The site on the lysozyme inhibitor LprI N-terminal domain-containing protein from Marinomonas poses a problem of mixed chemistry. Its largely helical surface sets hydrophobic side chains among many acidic ones, so a binder has to cover the former without stranding the latter away from water or a partner.

Target sequence: MWSIKRNLMGAALVIMWSTHTFGNPLIEFGKRCLIAEQQLNQVAMQVNQRQQNHQQAQQVSQGIKQQIQHYETQQARLVTSLEECQQASKNTPYCHKVRDQHQQLNQLIRETKQALLDEEESVSLYSYELIRDDYEQKLARFQMRCRNSNQHYAFIQNPEAYSAVCHNEALKQTQTCSFL

Starting design, a 63-residue minibinder: MDLVEALEELYREAVKEHAGDLDARERLLEAFAELAERIREARRSGTEISVDELRRAFREAVR

Modelled complex:
């Protein structure tokens, strides 16, 4: 019984010396997870900065769209009167007012549509959703690989790996260095 | 280069190139929205979109 155990321990020691020269895989795991967490935190900061701008820009853009719809509705109410005035070539004071109102609404619609375009160009409205989706996907991968994994459990319980990676108070506050 | 960053950079360059052409700028914004949705769909299906495809789409929008 003893000799079988010694033989197995002897072979294990030879293997351990050979692998020991290439580093501790739990240390590599912890370092990779810290890097991934730093990248995730940078993306989270970008998402937070863009979220506030996105909400304000949506409100501004929606207000401009409502104004355009209002002007277009007013212009549609003039269509019959304008057609009657144009078809008969009427030069009454009423028909001058109708033509003037229609031209004024055309200008307002054009100017308001340009303001909408300027607002939407200055805000990366469509890229916010892309950046948010990217963050959510990176977060899910980080949780699966670095928080909810047997490797994380083994890393946290290995004093050598934990001390090498989580070697100061700031690092100990990270998700990588925290128990679940 | 991140694909979203490339999308934004190509868009800004195209808008700047056509600054005086409101119709072109409107088509560029529509192309931006379409490309953003295509990127979201590609991510869900596991397919890829190249930066060259983004560039061609903006060039087609202003032709």
């Amino acid at each position: 019984m003893w000799s079988i155990k010694r033989n197995l321990m002897g072979a294990a020691l030879v293997i351990m010396w050979s692998t020991h020269t290439f580093g501790n895989p739990l240390i590599e795991f912890g370092k990779r997870c810290l890097i991934a967490e730093q990248q995730l935190n940078q993306v989270a900061m970008q998402v937070n900065q863009r979220q506030q701008n996105h909400q304000q820009a949506q409100q501004v853009s929606q207000g401009i769209k409502q104004q355009i719809q209002h002007y277009e509705t007013q212009q549609a109410r003039l269509v019959t009167s304008l057609e009657e005035c144009q078809q008969a070539s009427k030069n009454t004071p009423y028909c001058h007012k109708v033509r003037d109102q229609h031209q004024q609404l055309n200008q307002l619609i054009r100017e308001t549509k340009q303001a909408l375009l300027d607002e939407e160009e200055s805000v990366s409205l469509y890229s916010y959703e892309l950046i948010r989706d990217d963050y959510e996907q990176k977060l899910a991968r980080f949780q699966m690989r670095c928080r909810n994994s047997n490797q994380h459990y083994a890393f946290i319980q290995n004093p050598e790996a934990y001390s090498a990676v989580c070697h100061n108070e700031a690092l100990k506050q990270t998700q990588t260095c925290s128990f679940l | 280069m991140d694909l979203v960053e490339a999308l934004e950079e190509l868009y800004r360059e195209a808008v700047k190139e056509h600054a005086g052409d409101l119709d072109a700028r409107e088509r560029l914004l529509e192309a931006f929205a379409e490309l953003a949705e295509r990127i979201r769909e590609a991510r869900r299906s596991g397919t890829e979109i190249s930066v060259d495809e983004l560039r061609r789409a903006f060039r087609e929008a202003v032709r």

Every statement about binding here comes from a computed assessment of a predicted structure, and neither is measured. Each mutant is compared with the parent sequence, the best design up to that point.

The first mutant has lysine in place of Leu29, a residue of binder helix 2 that rests against target Leu117, Glu120 and Tyr126. It is expected to be a weaker binder and is dropped. The lysine forms a salt bridge with target Glu120, and binder Met1 meets target Val43, but these gains apparently do not repay the lost packing.

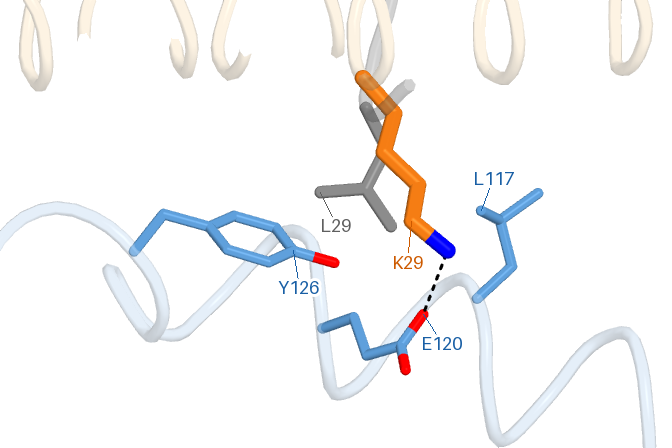
Lysine (orange) in place of Leu29 (gray), with target Leu117, Glu120 and Tyr126 in blue. Only one of the repeated predictions is pictured each time, with dashes for its possible hydrogen bonds; the text counts only contacts that most of the models share.

Isoleucine in place of Arg43, further along helix 2, removes a hydrogen bond to the backbone of target Leu130. This is predicted to impair binding, so the parent sequence stands. The isoleucine lies against target Asp134 and Gln137, polar neighbours that may offer too little in exchange in this pose.

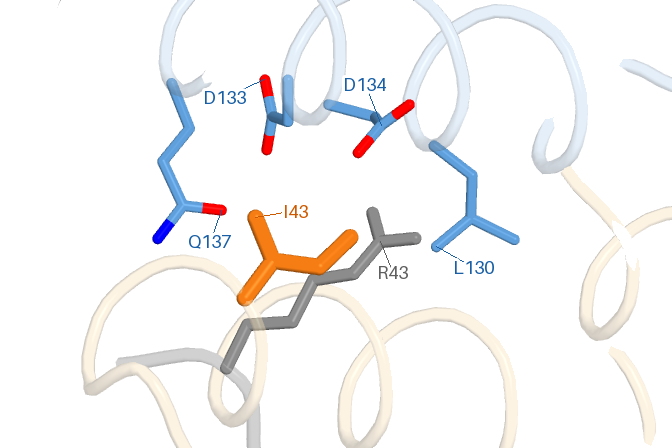
Isoleucine in place of Arg43, near target Leu130, Asp134 and Gln137.

On helix 1, leucine in place of Val4 enlarges a side chain that touches target Leu130 and Ile131. By the model, the mutant is less likely to bind, and it is set aside. It cannot be placed reliably on the target, so no contacts explain the result.

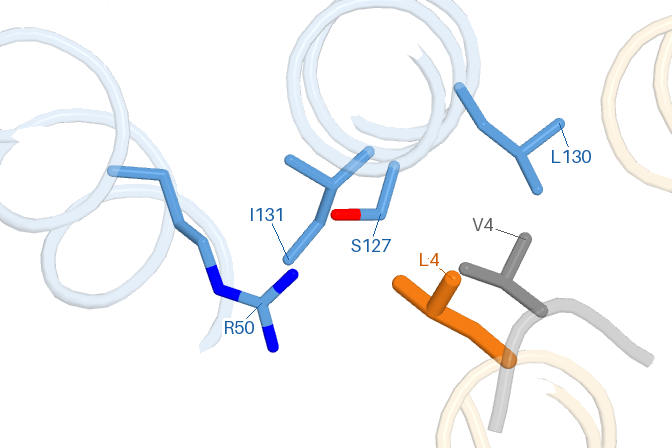
Leucine in place of Val4, near target Ser127, Leu130 and Ile131.

The next mutant combines lysine in place of Arg40 with isoleucine in place of Arg43. Arg40 bridges to target Glu129 and Asp133, touches Leu130 and sits near the like charge of Arg132, while Arg43 bonds to the Leu130 backbone. The pair is predicted to impair binding and is not kept. The pose is uncertain. Lysine may span two carboxylates less well than arginine, but its effect is not isolated.

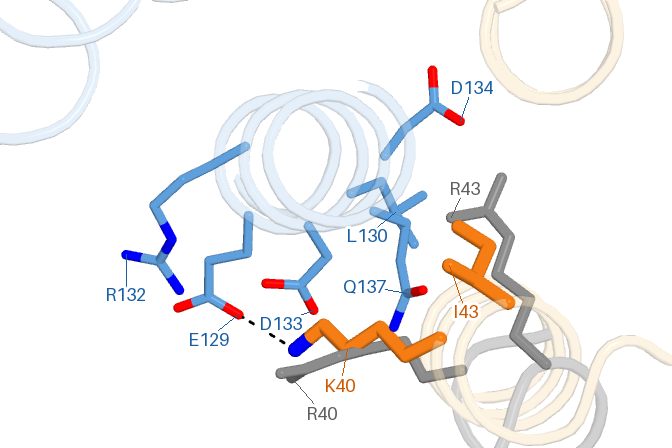
Lysine in place of Arg40 and isoleucine in place of Arg43, near target Glu129, Leu130 and Asp133.

Lysine in place of Arg25 comes with aspartate in place of Arg44, both on helix 2. Arg25 touches target Leu117 and pairs with Asp118 and Glu121, whereas Arg44 has no lasting partner. This mutant is expected to be a stronger binder and becomes the parent sequence. The binder shifts: Lys25 hydrogen-bonds to the backbone of target Leu116, Leu117 and Glu119 and forms a salt bridge with Glu119, while Asp44 bonds to target Gln137. Binder Tyr11 and Arg12 now reach target Val123 and Glu120, respectively. The gain may come from this reseating as a whole, and neither replacement can be credited alone.

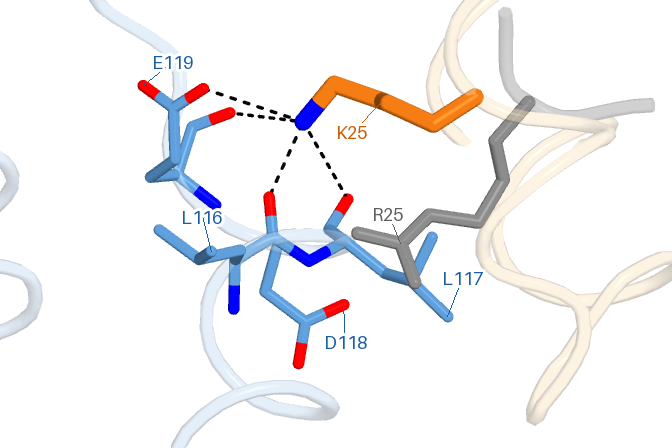
Lysine in place of Arg25, with the old binder laid onto the new pose, near target Leu116, Leu117, Asp118 and Glu119.

Phenylalanine in place of Tyr11 takes the hydroxyl off a helix 1 ring that leans on target Val123. A weaker binder is expected, and tyrosine stays. The new ring touches target Glu119 as well as Val123, but binder Arg12 loses its salt bridge, and Leu22 and Lys25 each lose a contact with target Leu117. The hydroxyl may help position the ring among polar neighbours.

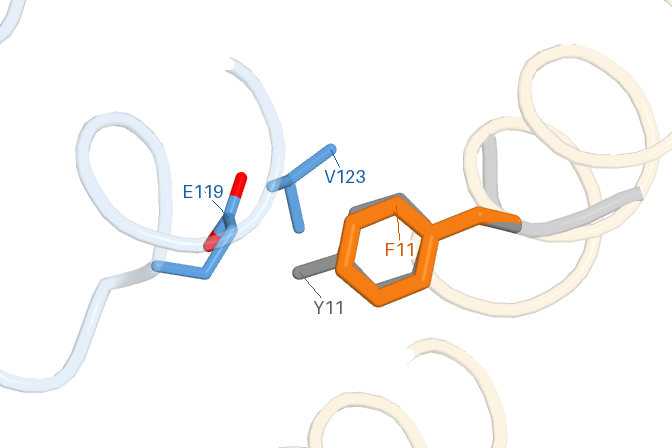
Phenylalanine in place of Tyr11, with the old binder laid onto the new pose, near target Glu119 and Val123.

Isoleucine in place of Arg43 is tried on the current parent sequence, where the arginine bonds to the backbone of target Leu130 and both touches and pairs with Asp134. The replacement is predicted to improve binding and is carried forward. Isoleucine keeps only the packing against Asp134, so the contacts do not explain the gain. The reversal from its earlier result presumably reflects the shifted pose or the new neighbour, binder Asp44.

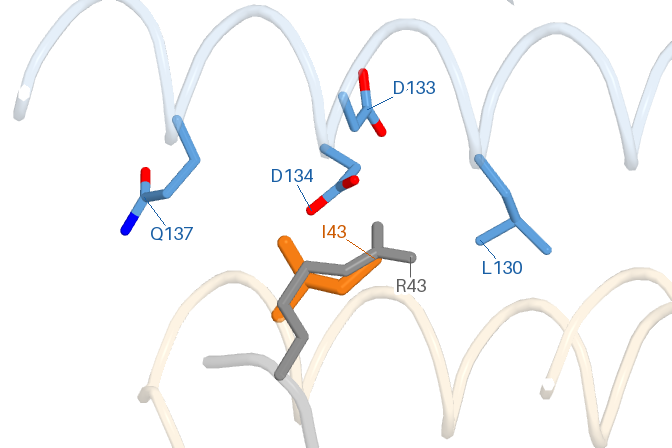
Isoleucine in place of Arg43, beside target Leu130, Asp133, Asp134 and Gln137.

Another mutant has isoleucine in place of Val4 and lysine in place of Leu22. Val4 sits against target Ser127, Leu130 and Ile131, and Leu22, on helix 2, against target Leu117. The model makes it far less likely to bind, and it is discarded. Ile4 keeps the same neighbours, Lys22 finds no stable partner, and binder Lys25 loses its bond to target Leu116 and its salt bridge with Glu119. This mutant alone cannot apportion the loss.

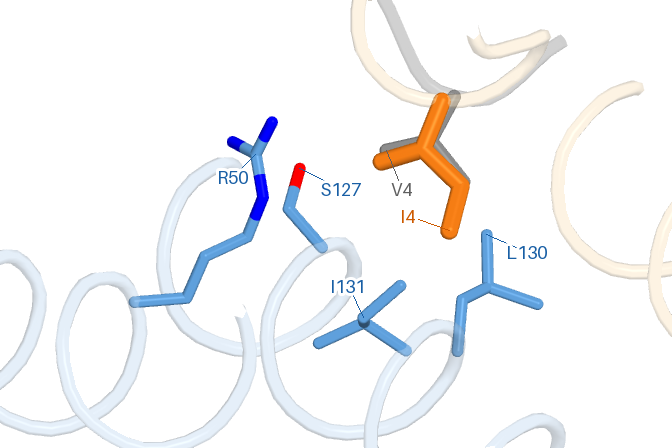
Isoleucine in place of Val4, near target Ser127, Leu130 and Ile131.

Arginine in place of Glu5 is paired with tryptophan in place of Phe32. Glu5, on helix 1, grazes target Arg50, and Phe32, on helix 2, covers target Val123 and Tyr126. Together they are predicted to impair binding severely, and neither is kept. Arg5 only brushes target Gln46, while Trp32 spreads onto target Ser127 and Leu130 as well. The larger ring may crowd the interface, or the added positive charge may be unwelcome near Arg50.

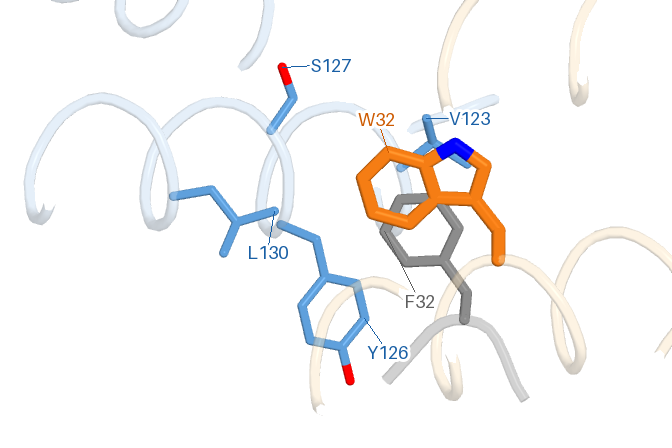
Tryptophan in place of Phe32, near target Val123, Tyr126, Ser127 and Leu130.

Serine in place of Val4 and alanine in place of Glu8 both alter helix 1. Val4 contacts target Ser127, Leu130 and Ile131, and Glu8 pairs with target Arg50 and hydrogen-bonds to Ser127. The mutant is expected to be a much weaker binder and is dropped. No dependable pose emerges, plausibly because a nonpolar contact and a charged anchor disappear together.

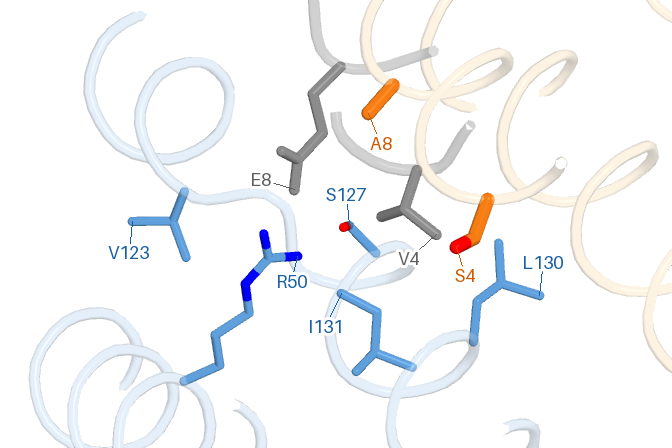
Serine in place of Val4 and alanine in place of Glu8, near target Arg50, Ser127, Leu130 and Ile131.

Isoleucine in place of Val4 is next made alone, at the same contact with target Ser127, Leu130 and Ile131. Binding is far less likely by the model, so valine remains. The partners are unchanged and offer no explanation, though the extra bulk may fit this pose poorly. This replacement could therefore account for the earlier loss without any help from Lys22.

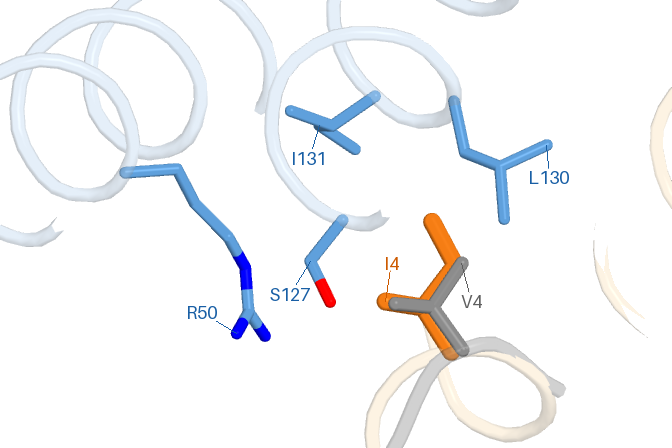
Isoleucine in place of Val4, beside target Arg50, Ser127, Leu130 and Ile131.

Helix 2 then takes methionine in place of Lys25, valine in place of Ala36 and leucine in place of Ile39. Lys25 bonds to the target backbone around Leu117 and pairs with Glu119, and the other two touch target Leu130. The set is predicted to impair binding greatly and is rejected. Met25 retains only packing against Leu117, Val36 adds target Tyr126 as binder Ala33 loses it, and Leu39 stays on Leu130. Losing the lysine's polar bonds is a plausible cause, despite new packing from helix 1, but it is not tested separately.

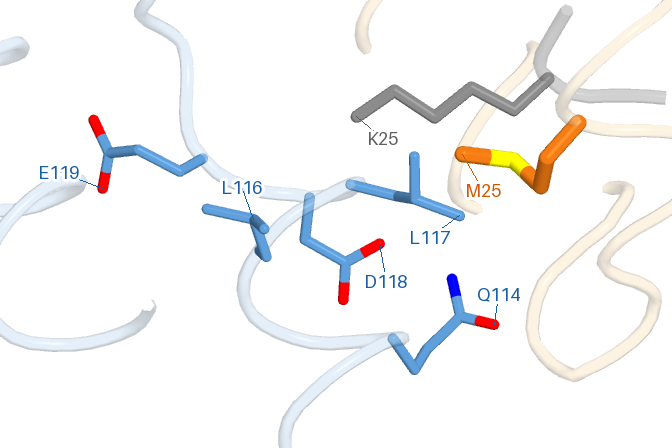
Methionine in place of Lys25, near target Leu116, Leu117, Asp118 and Glu119.

The following mutant has lysine in place of each of Val15, Leu22 and Leu29. Val15, on helix 1, skims target Leu117 and Asp118, Leu22 rests on Leu117, and Leu29 now hardly reaches target Ser122 and Val123. By the model it is more likely to bind, and it becomes the parent sequence. Lys15 pairs with target Glu120, and Lys22 lies against target Gln114. Lys29 bonds to the backbone of target Leu117 and Glu119, pairs with Glu119 and touches Val123. Binder Tyr11 gains a hydrogen bond to Glu120, while Arg12 loses its salt bridge and Lys25 some backbone bonds. Added positive charge probably suits this acidic stretch, though no single lysine can be credited. Unlike in the first mutant, Leu29 has little packing to lose.

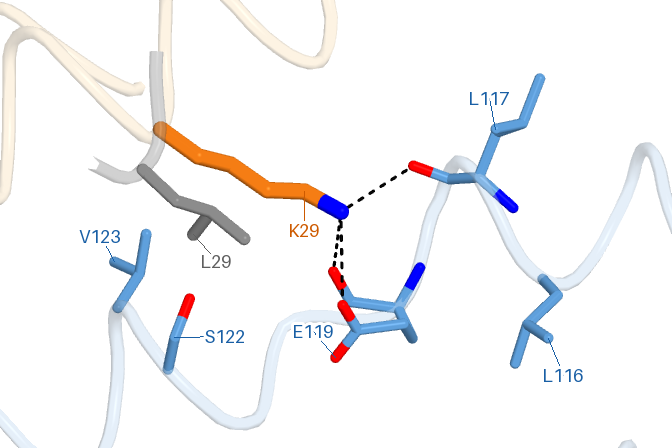
Lysine in place of Leu29, near target Leu117, Glu119, Ser122 and Val123.

Aspartate in place of Glu8, methionine in place of Lys29 and proline in place of Ile43 come together. Glu8 holds target Arg50 and Ser127, Lys29 engages target Leu117, Glu119 and Val123, and Ile43 grazes target Gln137. A much weaker binder is expected, and the parent sequence stands. With no trustworthy pose, the causes are conjecture: a shorter acid, a lost charge, or a proline that disrupts the helix.

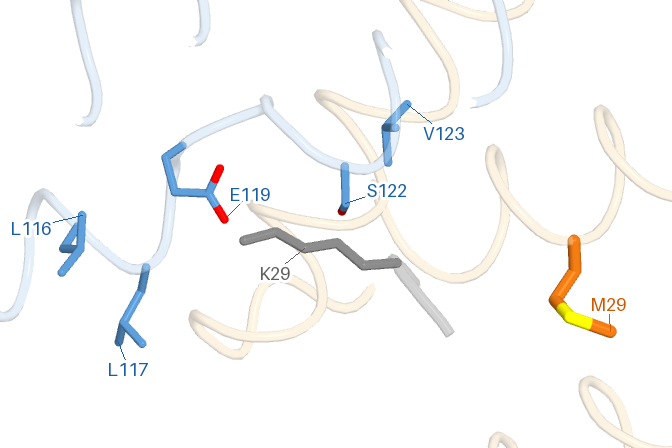
Methionine in place of Lys29, with the mutant laid onto the earlier design's pose, near target Leu117, Glu119 and Val123.

Isoleucine in place of Val4 is now joined by aspartate in place of Glu5. Val4 touches target Leu130 and Ile131, and Glu5 lightly meets target Gln46 and Arg50. Predicted binding is about unchanged, and the mutant is not adopted. Ile4 keeps both partners, and Asp5 forms a salt bridge with Arg50. That bridge may offset a cost of isoleucine, or this parent sequence may accommodate it better.

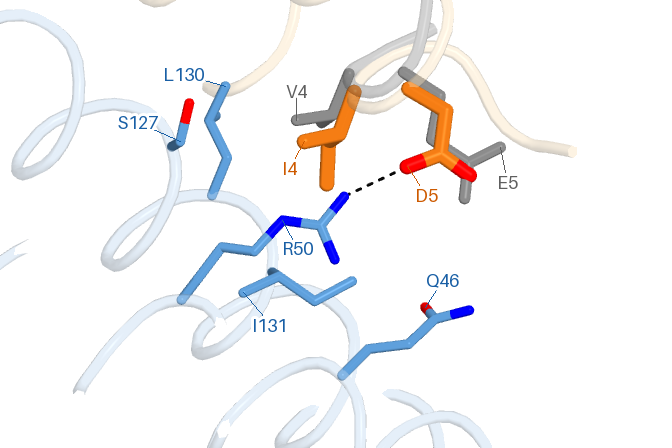
Isoleucine in place of Val4 and aspartate in place of Glu5, near target Gln46, Arg50, Leu130 and Ile131.

The best design overall carries Lys15, Lys22, Lys25, Lys29, Ile43 and Asp44, and is expected to be a much stronger binder than the start, with a confidently predicted interface.

Final sequence: MDLVEALEELYREAKKEHAGDKDAKERLKEAFAELAERIREAIDSGTEISVDELRRAFREAVR

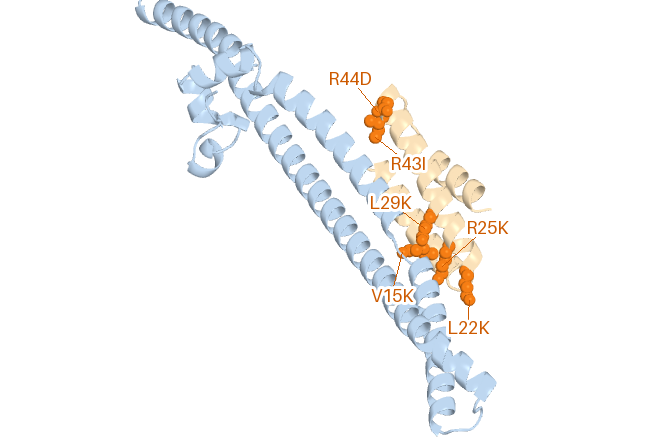
The final complex, with the target pale blue, the binder pale orange and side chains that differ from the start as orange spheres.

The predictions favor a hydrophobic centre flanked by complementary charges. Binder Phe32, Ala33, Ala36 and Ile39 cover target Val123, Tyr126 and Leu130, and a compact valine at binder position 4 meets target Leu130 and Ile131. Lysines at binder positions 15, 25 and 29 pair with the target's acidic run from Asp118 to Glu120, where binder Tyr11 adds a hydrogen bond. Binder Glu8 answers target Arg50, and binder Arg40 answers target Glu129 and Asp133.

The predictions argue against enlarging binder position 4 or removing the Tyr11 hydroxyl. From combined replacements only, they also caution against tryptophan at 32, a shorter side chain at 8, methionine at 25 or 29, and proline at 43. Lysine at 29 and isoleucine at 43 appear in favored designs only after the pose shifts, so a replacement disfavored in one setting can merit another try when its surroundings change.